# An antibody Fv against a HicA family toxin

Our starting design is an antibody Fv that sits across helices and loops of a type II toxin-antitoxin HicA family toxin from the Terrabacteria group.

Target: MTRLEKLVELFLRKPSEVSFQDVVKVLEAFGYKERPSKSGHRVFTKMGEYAITVPTVKGRRVKQAYVRKILERLGLEEWYEKQHNP

Starting design: VH: EVQLEQSGAELMKPGASVKISCKATGYTFTSAAMEWIKQRPGHSLEWIGEIQPGDGQTYYNEKVKGKVTFTADASSNTAYMQLSSLTSEDSAVYYCARMGKNGFYWGQGTTLTVSS VL: DIELTQSPATLSVTPGDSVSLSCRASQSVLQAFHWYQQKSHESPRLLIKYVVLLASGIPSRFSGSGSGTDFTLSINSVETEDFGVYFCQQAYGSTATFGGGTKLDIK

In silico complex, binder last:
């Protein structure tokens, strides 16, 4: 399994929190890049896509509710299944 | 539902300038950028760049810098692409496109013909 | 810029055949890789996003695979509505780029 597949598998277990760095690695692998934001929220954009806002706890952790939103937005459950059962 | 309606075909002479419009109909509640794509007959798609509708920020493919200018009018939900100093290499179909909830929405295309 | 090389340029098949179309990137694009279909005189249509995910309304006979630099679009049992040109696209770099296209023709 690749590094990305392992991160997506971690997200699919629906942990209470994950590190913000792991969220960034997943988002970047799908073409999102962080954009500066005046609100202090962490905002990620990709060509022609709706922006993704990632709220953090103390700038370091991302709670399950937002991990789940990322899973849904990127279709990561189906993506993970298709990596193993094309 | 979002529809992108582009202005009509243009026949232009070398050296002229042209402005192509792309009007979004329906609701445009998102921060999604408006993309511009060029396709010459029998050739692949070429990304020209994008304009962010909220703040007017533009990003251009380096290959078209100085050739193309994007603008937008939020009050009419219309984006514009201006091409200057036209040559035969600018003859193409030009598309506007943007991401919506259920896919990537494309305009119908605007055919530009540059002929002496 | 990240270059995408598609092969073959043209593929002639009979309806019912199964086919694979190839796209190679000059550097890794991770998962930021998409396939489009363009039929004659139509705008392109998103077919597959993020290497493997079918876009809404796309039949299950289409599938995508690959990773990093090498990607494949597969069509299981080609139907007559599938003829047209297929483009790959990367959205990882700062400039999005498209492949040169593969024309799927009737034999």
């Amino acid at each position: 399994m690749t590094r990305l597949e392992k991160l997506v598998e971690l997200f699919l277990r629906k942990p209470s929190e994950v590190s913000f760095q792991d969220v960034v690695k997943v988002l970047e692998a799908f073409g999102y890049k962080e954009r500066p934001s005046k609100s202090g929220h962490r905002v990620f954009t990709k060509m022609g896509e709706y922006a993704i806002t990632v709220p953090t706890v103390k700038g370091r952790r991302v709670k399950q509710a937002y991990v789940r939103k990322i899973l849904e937005r990127l279709g990561l459950e189906e993506w993970y299944e298709k990596q193993h059962n094309p | 539902e979002v529809q992108l309606e582009q202005s009509g075909a243009e026949l232009m002479k070398p050296g002229a300038s042209v402005k192509i419009s792309c009007k979004a109909t329906g609701y445009t509640f998102t921060s999604a950028a408006m993309e511009w794509i060029k396709q010459r007959p029998g050739h692949s798609l070429e990304w020209i760049g994008e304009i962010q509708p909220g703040d007017g920020q533009t990003y251009y493919n380096e290959k078209v810098k100085g050739k193309v200018t994007f603008t937008a009018d939020a009050s009419s939900n219309t984006a514009y692409m201006q091409l200057s100093s036209l040559t035969s290499e600018d003859s193409a179909v030009y598309y506007c496109a943007r991401m919506g909830k259920n896919g990537f929405y494309w305009g119908q295309g605007t055919t530009l013909t540059v002929s002496s | 810029d990240i270059e995408l090389t598609q092969s073959p340029a043209t593929l002639s098949v009979t309806p019912g055949d199964s086919v694979s179309l190839s796209c190679r990137a000059s550097q890794s694009v991770l998962q930021a890789f998409h396939w489009y279909q363009q039929k004659s005189h139509e705008s392109p249509r998103l077919l597959i996003k993020y290497v493997v995910l079918l876009a809404s309304g796309i039949p299950s006979r289409f599938s995508g695979s690959g990773s990093g630099t090498d990607f494949t679009l597969s069509i299981n049992s080609v139907e007559t509505e599938d003829f047209g040109v297929y483009f790959c696209q990367q959205a990882y770099g700062s400039t999005a780029t498209f492949g040169g296209g593969t024309k799927l023709d009737i034999k």

Binder residues carry H: (heavy) or L: (light), while target residues have no prefix. Numbering is sequential along each chain. The light-chain loops cover Ala29, Phe30 and Trp79 and reach Lys46, and the heavy chain holds the loop from Met47 to Tyr50.

Every structure and binding outcome here comes from computation rather than measurement. We compare each design with the best so far, our reference.

## 1. L:Ala91Asp

When L:Ala91Asp is introduced into the starting design, predicted binding improves. In CDR-L3, alanine only grazes Gly31 and Lys46. Aspartate lies against Lys46 and forms a salt bridge, which probably outweighs the lost contact between H:Ala32 and Tyr50. We keep this mutation.

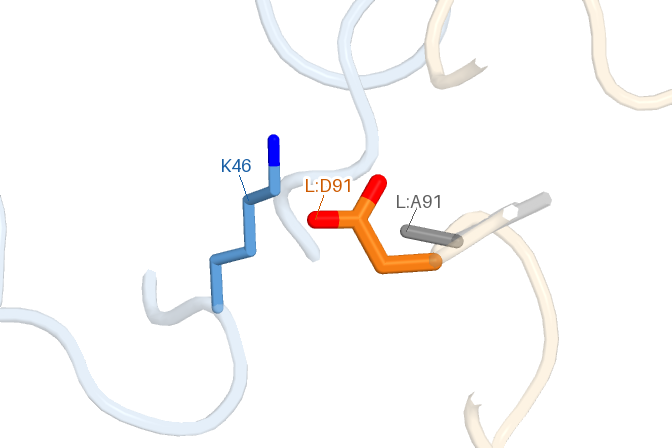
L:Ala91Asp beside Lys46, with the old side chain gray, the new one orange and the target blue. The close-ups each come from a single predicted structure, whose polar contacts are dashed; some don't hold up in repeat predictions, and the text doesn't count them.

## 2. L:Tyr92Glu

With L:Tyr92Glu, computed affinity falls sharply. This CDR-L3 tyrosine makes a backbone hydrogen bond with Lys33, and the variant cannot be placed reliably. Glutamate could offer the same backbone, so the missing ring or added charge may be responsible. Tyrosine stays.

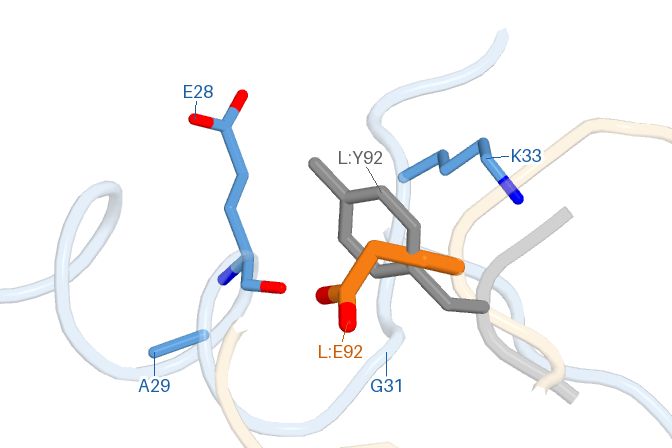
L:Tyr92Glu with target Glu28, Ala29, Gly31 and Lys33.

## 3. L:Gln31Glu

With L:Gln31Glu in place, predicted binding is far weaker than for the reference. In CDR-L1, glutamine rests against Leu4, Phe30 and Trp79, hydrogen-bonds to Trp79, and pairs its backbone with that of Ala29. The variant has no dependable pose, plausibly because a charge is costly on this hydrophobic patch. We discard it.

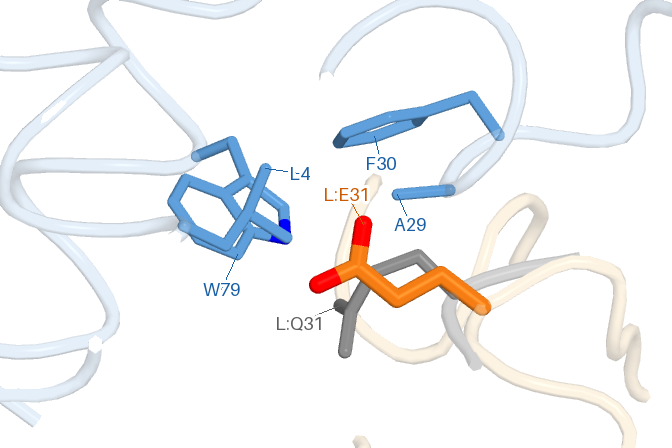
L:Gln31Glu laid onto the reference pose, with Leu4, Ala29, Phe30 and Trp79.

## 4. L:Gln31Ala

Set L:Gln31Ala against the reference, and a large predicted advantage goes to the variant. Alanine gives up the Leu4 contact and the Trp79 hydrogen bond, but still touches Phe30 and Trp79 and keeps the backbone bond to Ala29.

Next door, L:Ala32 gains its own backbone bond to Ala29 and meets Phe30, while L:Tyr50 trades its hydrogen bond with Lys46 for packing. A small nonpolar side chain seems to let the loop settle against the helix. This becomes our reference.

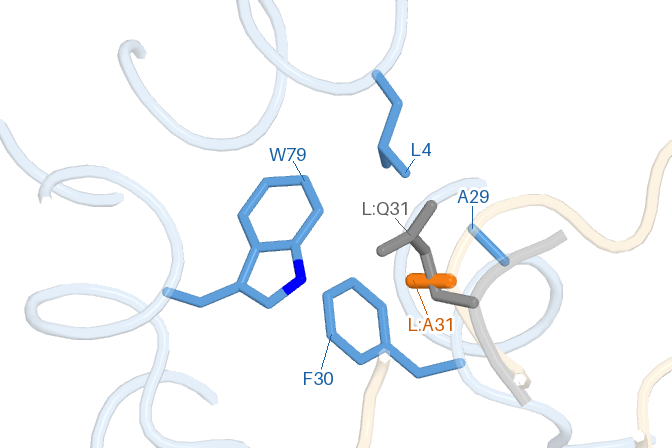
L:Gln31Ala among target Leu4, Ala29, Phe30 and Trp79.

## 5. L:Tyr50Trp

When L:Tyr50Trp enters the reference, modelled binding improves. In CDR-L2, tryptophan keeps tyrosine's contacts with Phe30, Lys46, Leu74 and Trp79, reaches Glu49, and hydrogen-bonds to the Phe30 backbone. The larger ring and its NH donor probably suit this site better.

Elsewhere, L:Lys49 gains a salt bridge with Glu49, L:His34 a hydrogen bond to Lys46, and H:Met99 a contact with Tyr50, although H:Glu35 loses its bond to Gly48. We carry tryptophan forward.

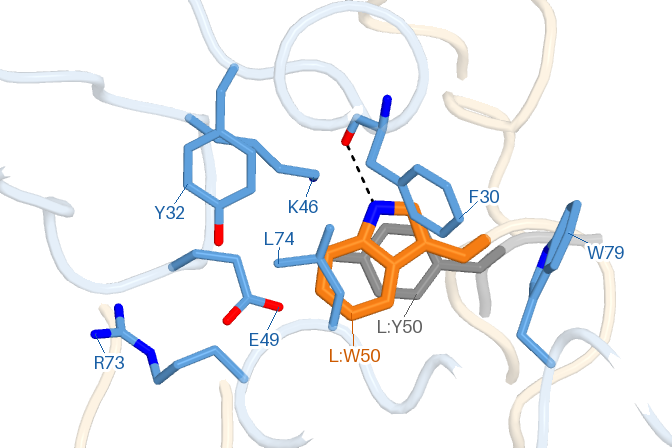
L:Tyr50Trp with target residues including Phe30, Lys46, Glu49, Leu74 and Trp79.

## 6. H:Phe104Gly

With H:Phe104Gly, expected affinity falls. This CDR-H3 ring presses against Met47 and Gly48, whereas glycine hardly reaches Gly48. H:Met99 also exchanges its Tyr50 contact for Met47. Removing the ring likely leaves the target loop less supported, so we retain phenylalanine.

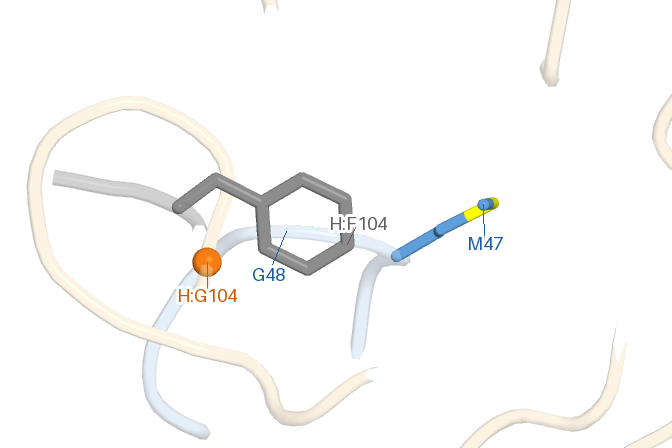
H:Phe104Gly beside target Met47 and Gly48.

## 7. L:Ala32Pro

With L:Ala32Pro in place, computed binding is much weaker than for the reference. This CDR-L1 alanine bonds backbone to backbone with Ala29. Proline lacks an amide hydrogen and restricts the loop, either of which could disturb that pairing, but the variant's pose is too uncertain to tell. Alanine stays.

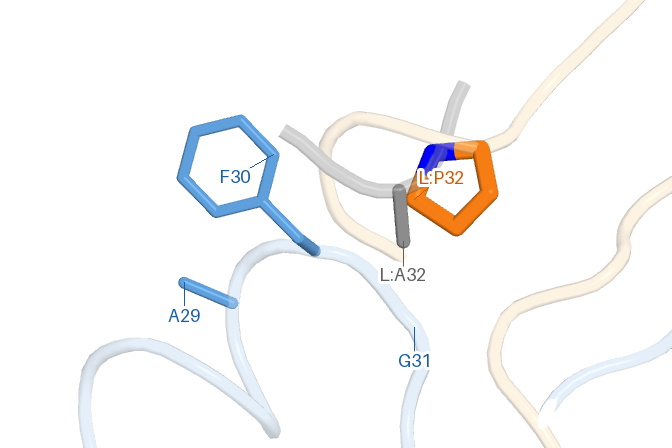
L:Ala32Pro with target Ala29, Phe30 and Gly31.

## 8. L:His34Ser

L:His34Ser versus the reference is a predicted tie. Serine loses the CDR-L1 histidine's hydrogen bond to Lys46 and makes no lasting target contact. L:Asp91 also stops packing against that lysine, but its salt bridge remains and may be enough. The reference stands.

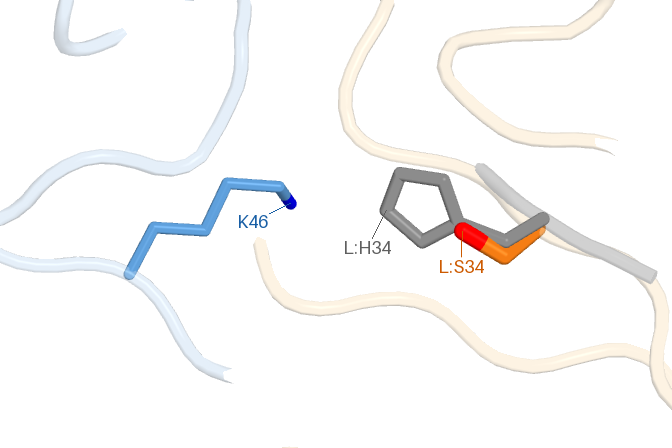
L:His34Ser beside target Lys46.

## 9. H:Glu50Gln

When H:Glu50Gln is introduced, predicted binding is essentially unchanged. Both side chains merely brush Thr45 from CDR-H2, which suggests that the charge contributes little here. We leave glutamate in place.

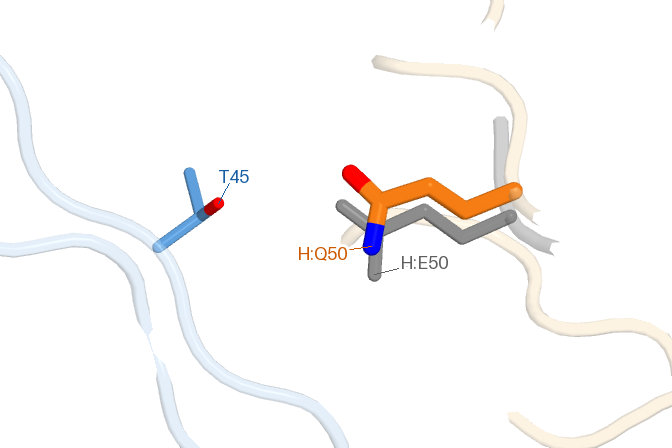
H:Glu50Gln beside target Thr45.

## 10. L:Leu53Gln

With L:Leu53Gln, modelled affinity drops steeply. In CDR-L2, leucine lies across Gly75, Glu78 and Trp79, and with glutamine no trustworthy pose emerges. A polar amide is probably a poor substitute for hydrophobic packing beside Trp79. We keep leucine.

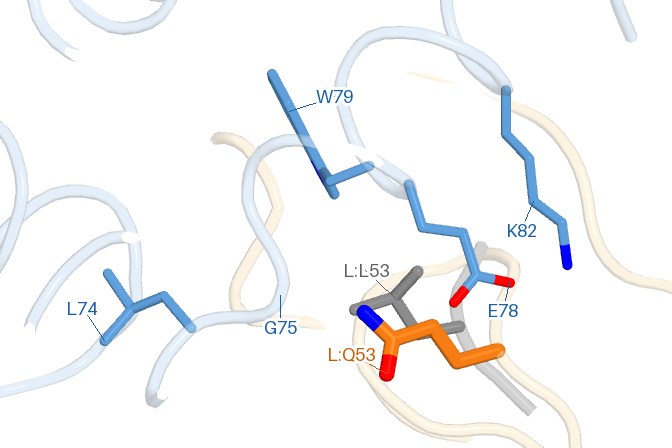
L:Leu53Gln laid onto the reference pose, with Leu74, Gly75, Glu78, Trp79 and Lys82.

## 11. L:Ala32Val

With L:Ala32Val in place, predicted binding is far weaker than for the reference. The complex is too uncertain to show whether the backbone bond to Ala29 survives. Valine has the amide hydrogen that proline lacks, so limited room or altered loop shape is a likelier explanation for both results. Again, alanine stays.

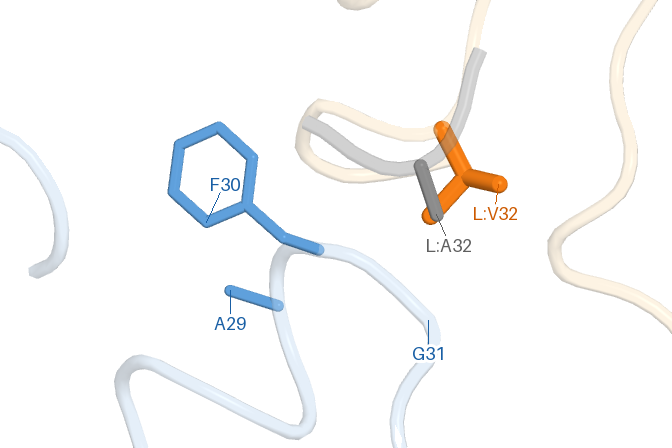
L:Ala32Val with target Ala29, Phe30 and Gly31.

## 12. L:Val52Met

Compare L:Val52Met with the reference, and the reference has a large computed advantage. Both residues touch Trp79 and Lys82 from CDR-L2. Methionine also reaches Gln83, but the backbone hydrogen bond with Lys82 disappears. The longer chain may displace the loop, though the contacts hardly explain so large a loss. We retain valine.

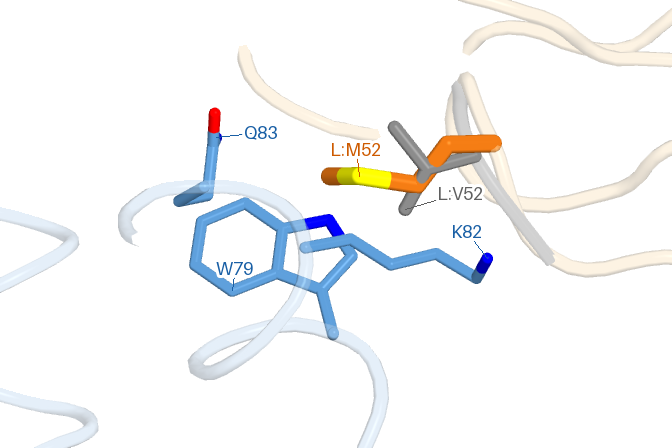
L:Val52Met with target Trp79, Lys82 and Gln83.

## 13. H:Ser31Gly

When we introduce H:Ser31Gly, expected binding scarcely changes. Serine in CDR-H1 only skims Tyr50, and glycine skims Tyr50 and Ala51. H:Gln52 gains packing against Thr45, without evident benefit. We keep the reference.

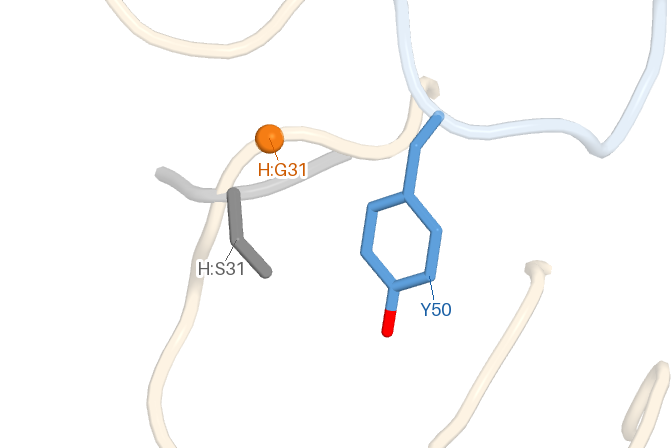
H:Ser31Gly beside target Tyr50.

## 14. H:Ser31Ile

With H:Ser31Ile, predicted affinity stays about where it was. Isoleucine also makes only glancing contact with Tyr50 and Ala51, while H:Ala32 loses its Tyr50 packing. This position seems too peripheral for size to matter much. Serine remains.

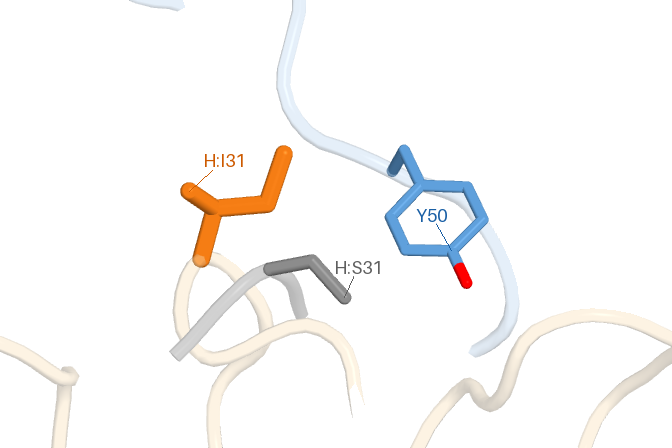
H:Ser31Ile beside target Tyr50.

## 15. H:Gln52His

With H:Gln52His in place, modelled binding is about the same as for the reference. In CDR-H2, histidine turns a faint contact with Thr45 into fuller packing, but that contact apparently adds little. We do not adopt it.

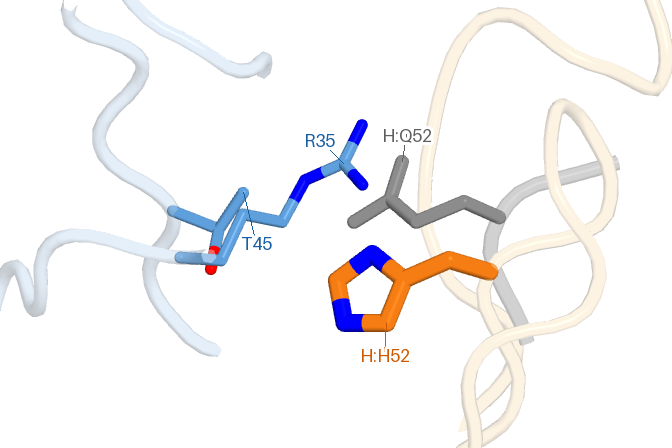
H:Gln52His with target Arg35 and Thr45.

## 16. L:Ala31Ser

Between L:Ala31Ser and the reference, predicted binding favors the reference. Serine preserves alanine's contacts with Ala29, Phe30 and Trp79, and adds a hydrogen bond to Trp79. Stripping water from its hydroxyl may cost more than that bond returns, consistent with glutamine and glutamate also trailing alanine. We keep alanine.

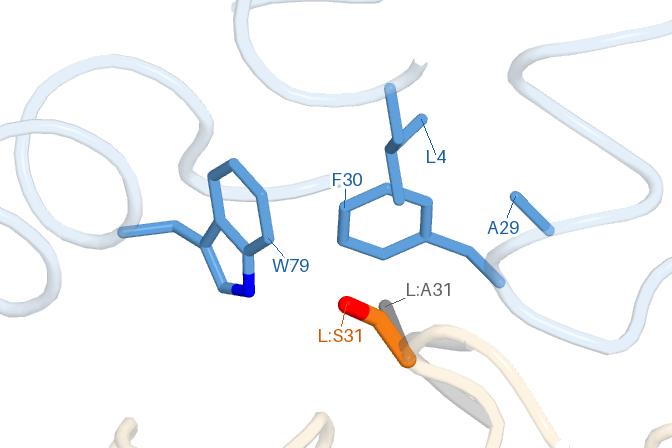
L:Ala31Ser among target Leu4, Ala29, Phe30 and Trp79.

## The resulting design

The best overall is design 5, which carries L:Gln31Ala/L:Tyr50Trp/L:Ala91Asp. It has a confidently modelled interface and is predicted to bind far better than the start.

Final design: VH: EVQLEQSGAELMKPGASVKISCKATGYTFTSAAMEWIKQRPGHSLEWIGEIQPGDGQTYYNEKVKGKVTFTADASSNTAYMQLSSLTSEDSAVYYCARMGKNGFYWGQGTTLTVSS VL: DIELTQSPATLSVTPGDSVSLSCRASQSVLAAFHWYQQKSHESPRLLIKWVVLLASGIPSRFSGSGSGTDFTLSINSVETEDFGVYFCQQDYGSTATFGGGTKLDIK

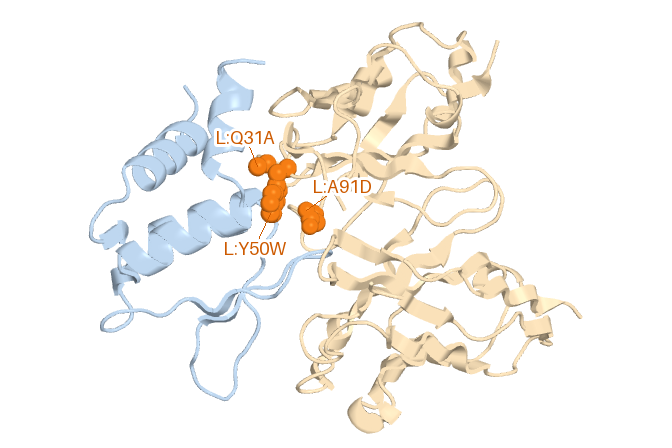
The whole final complex, with the target pale blue, the binder pale orange and the mutated side chains as orange spheres.

So what does this target want? The predictions favor a close, largely nonpolar fit around Phe30 and Trp79: small residues at L:Ala31 and L:Ala32, whose backbones pair with Ala29, a broad aromatic donor at L:Trp50, and aliphatic packing from L:Val52 and L:Leu53. They also favor a negative charge at L:Asp91 facing Lys46, the neighboring L:Tyr92, and the ring of H:Phe104 against Met47 and Gly48.

They disfavor polar or charged replacements for L:Ala31, L:Leu53 and L:Tyr92, extra bulk at L:Ala32 or L:Val52, and removal of the H:Phe104 ring. The mutations tried at L:His34, H:Ser31, H:Glu50 and H:Gln52 make little difference. On this surface, the predictions reward a side chain whose size and polarity suit its site more reliably than one that simply adds a contact.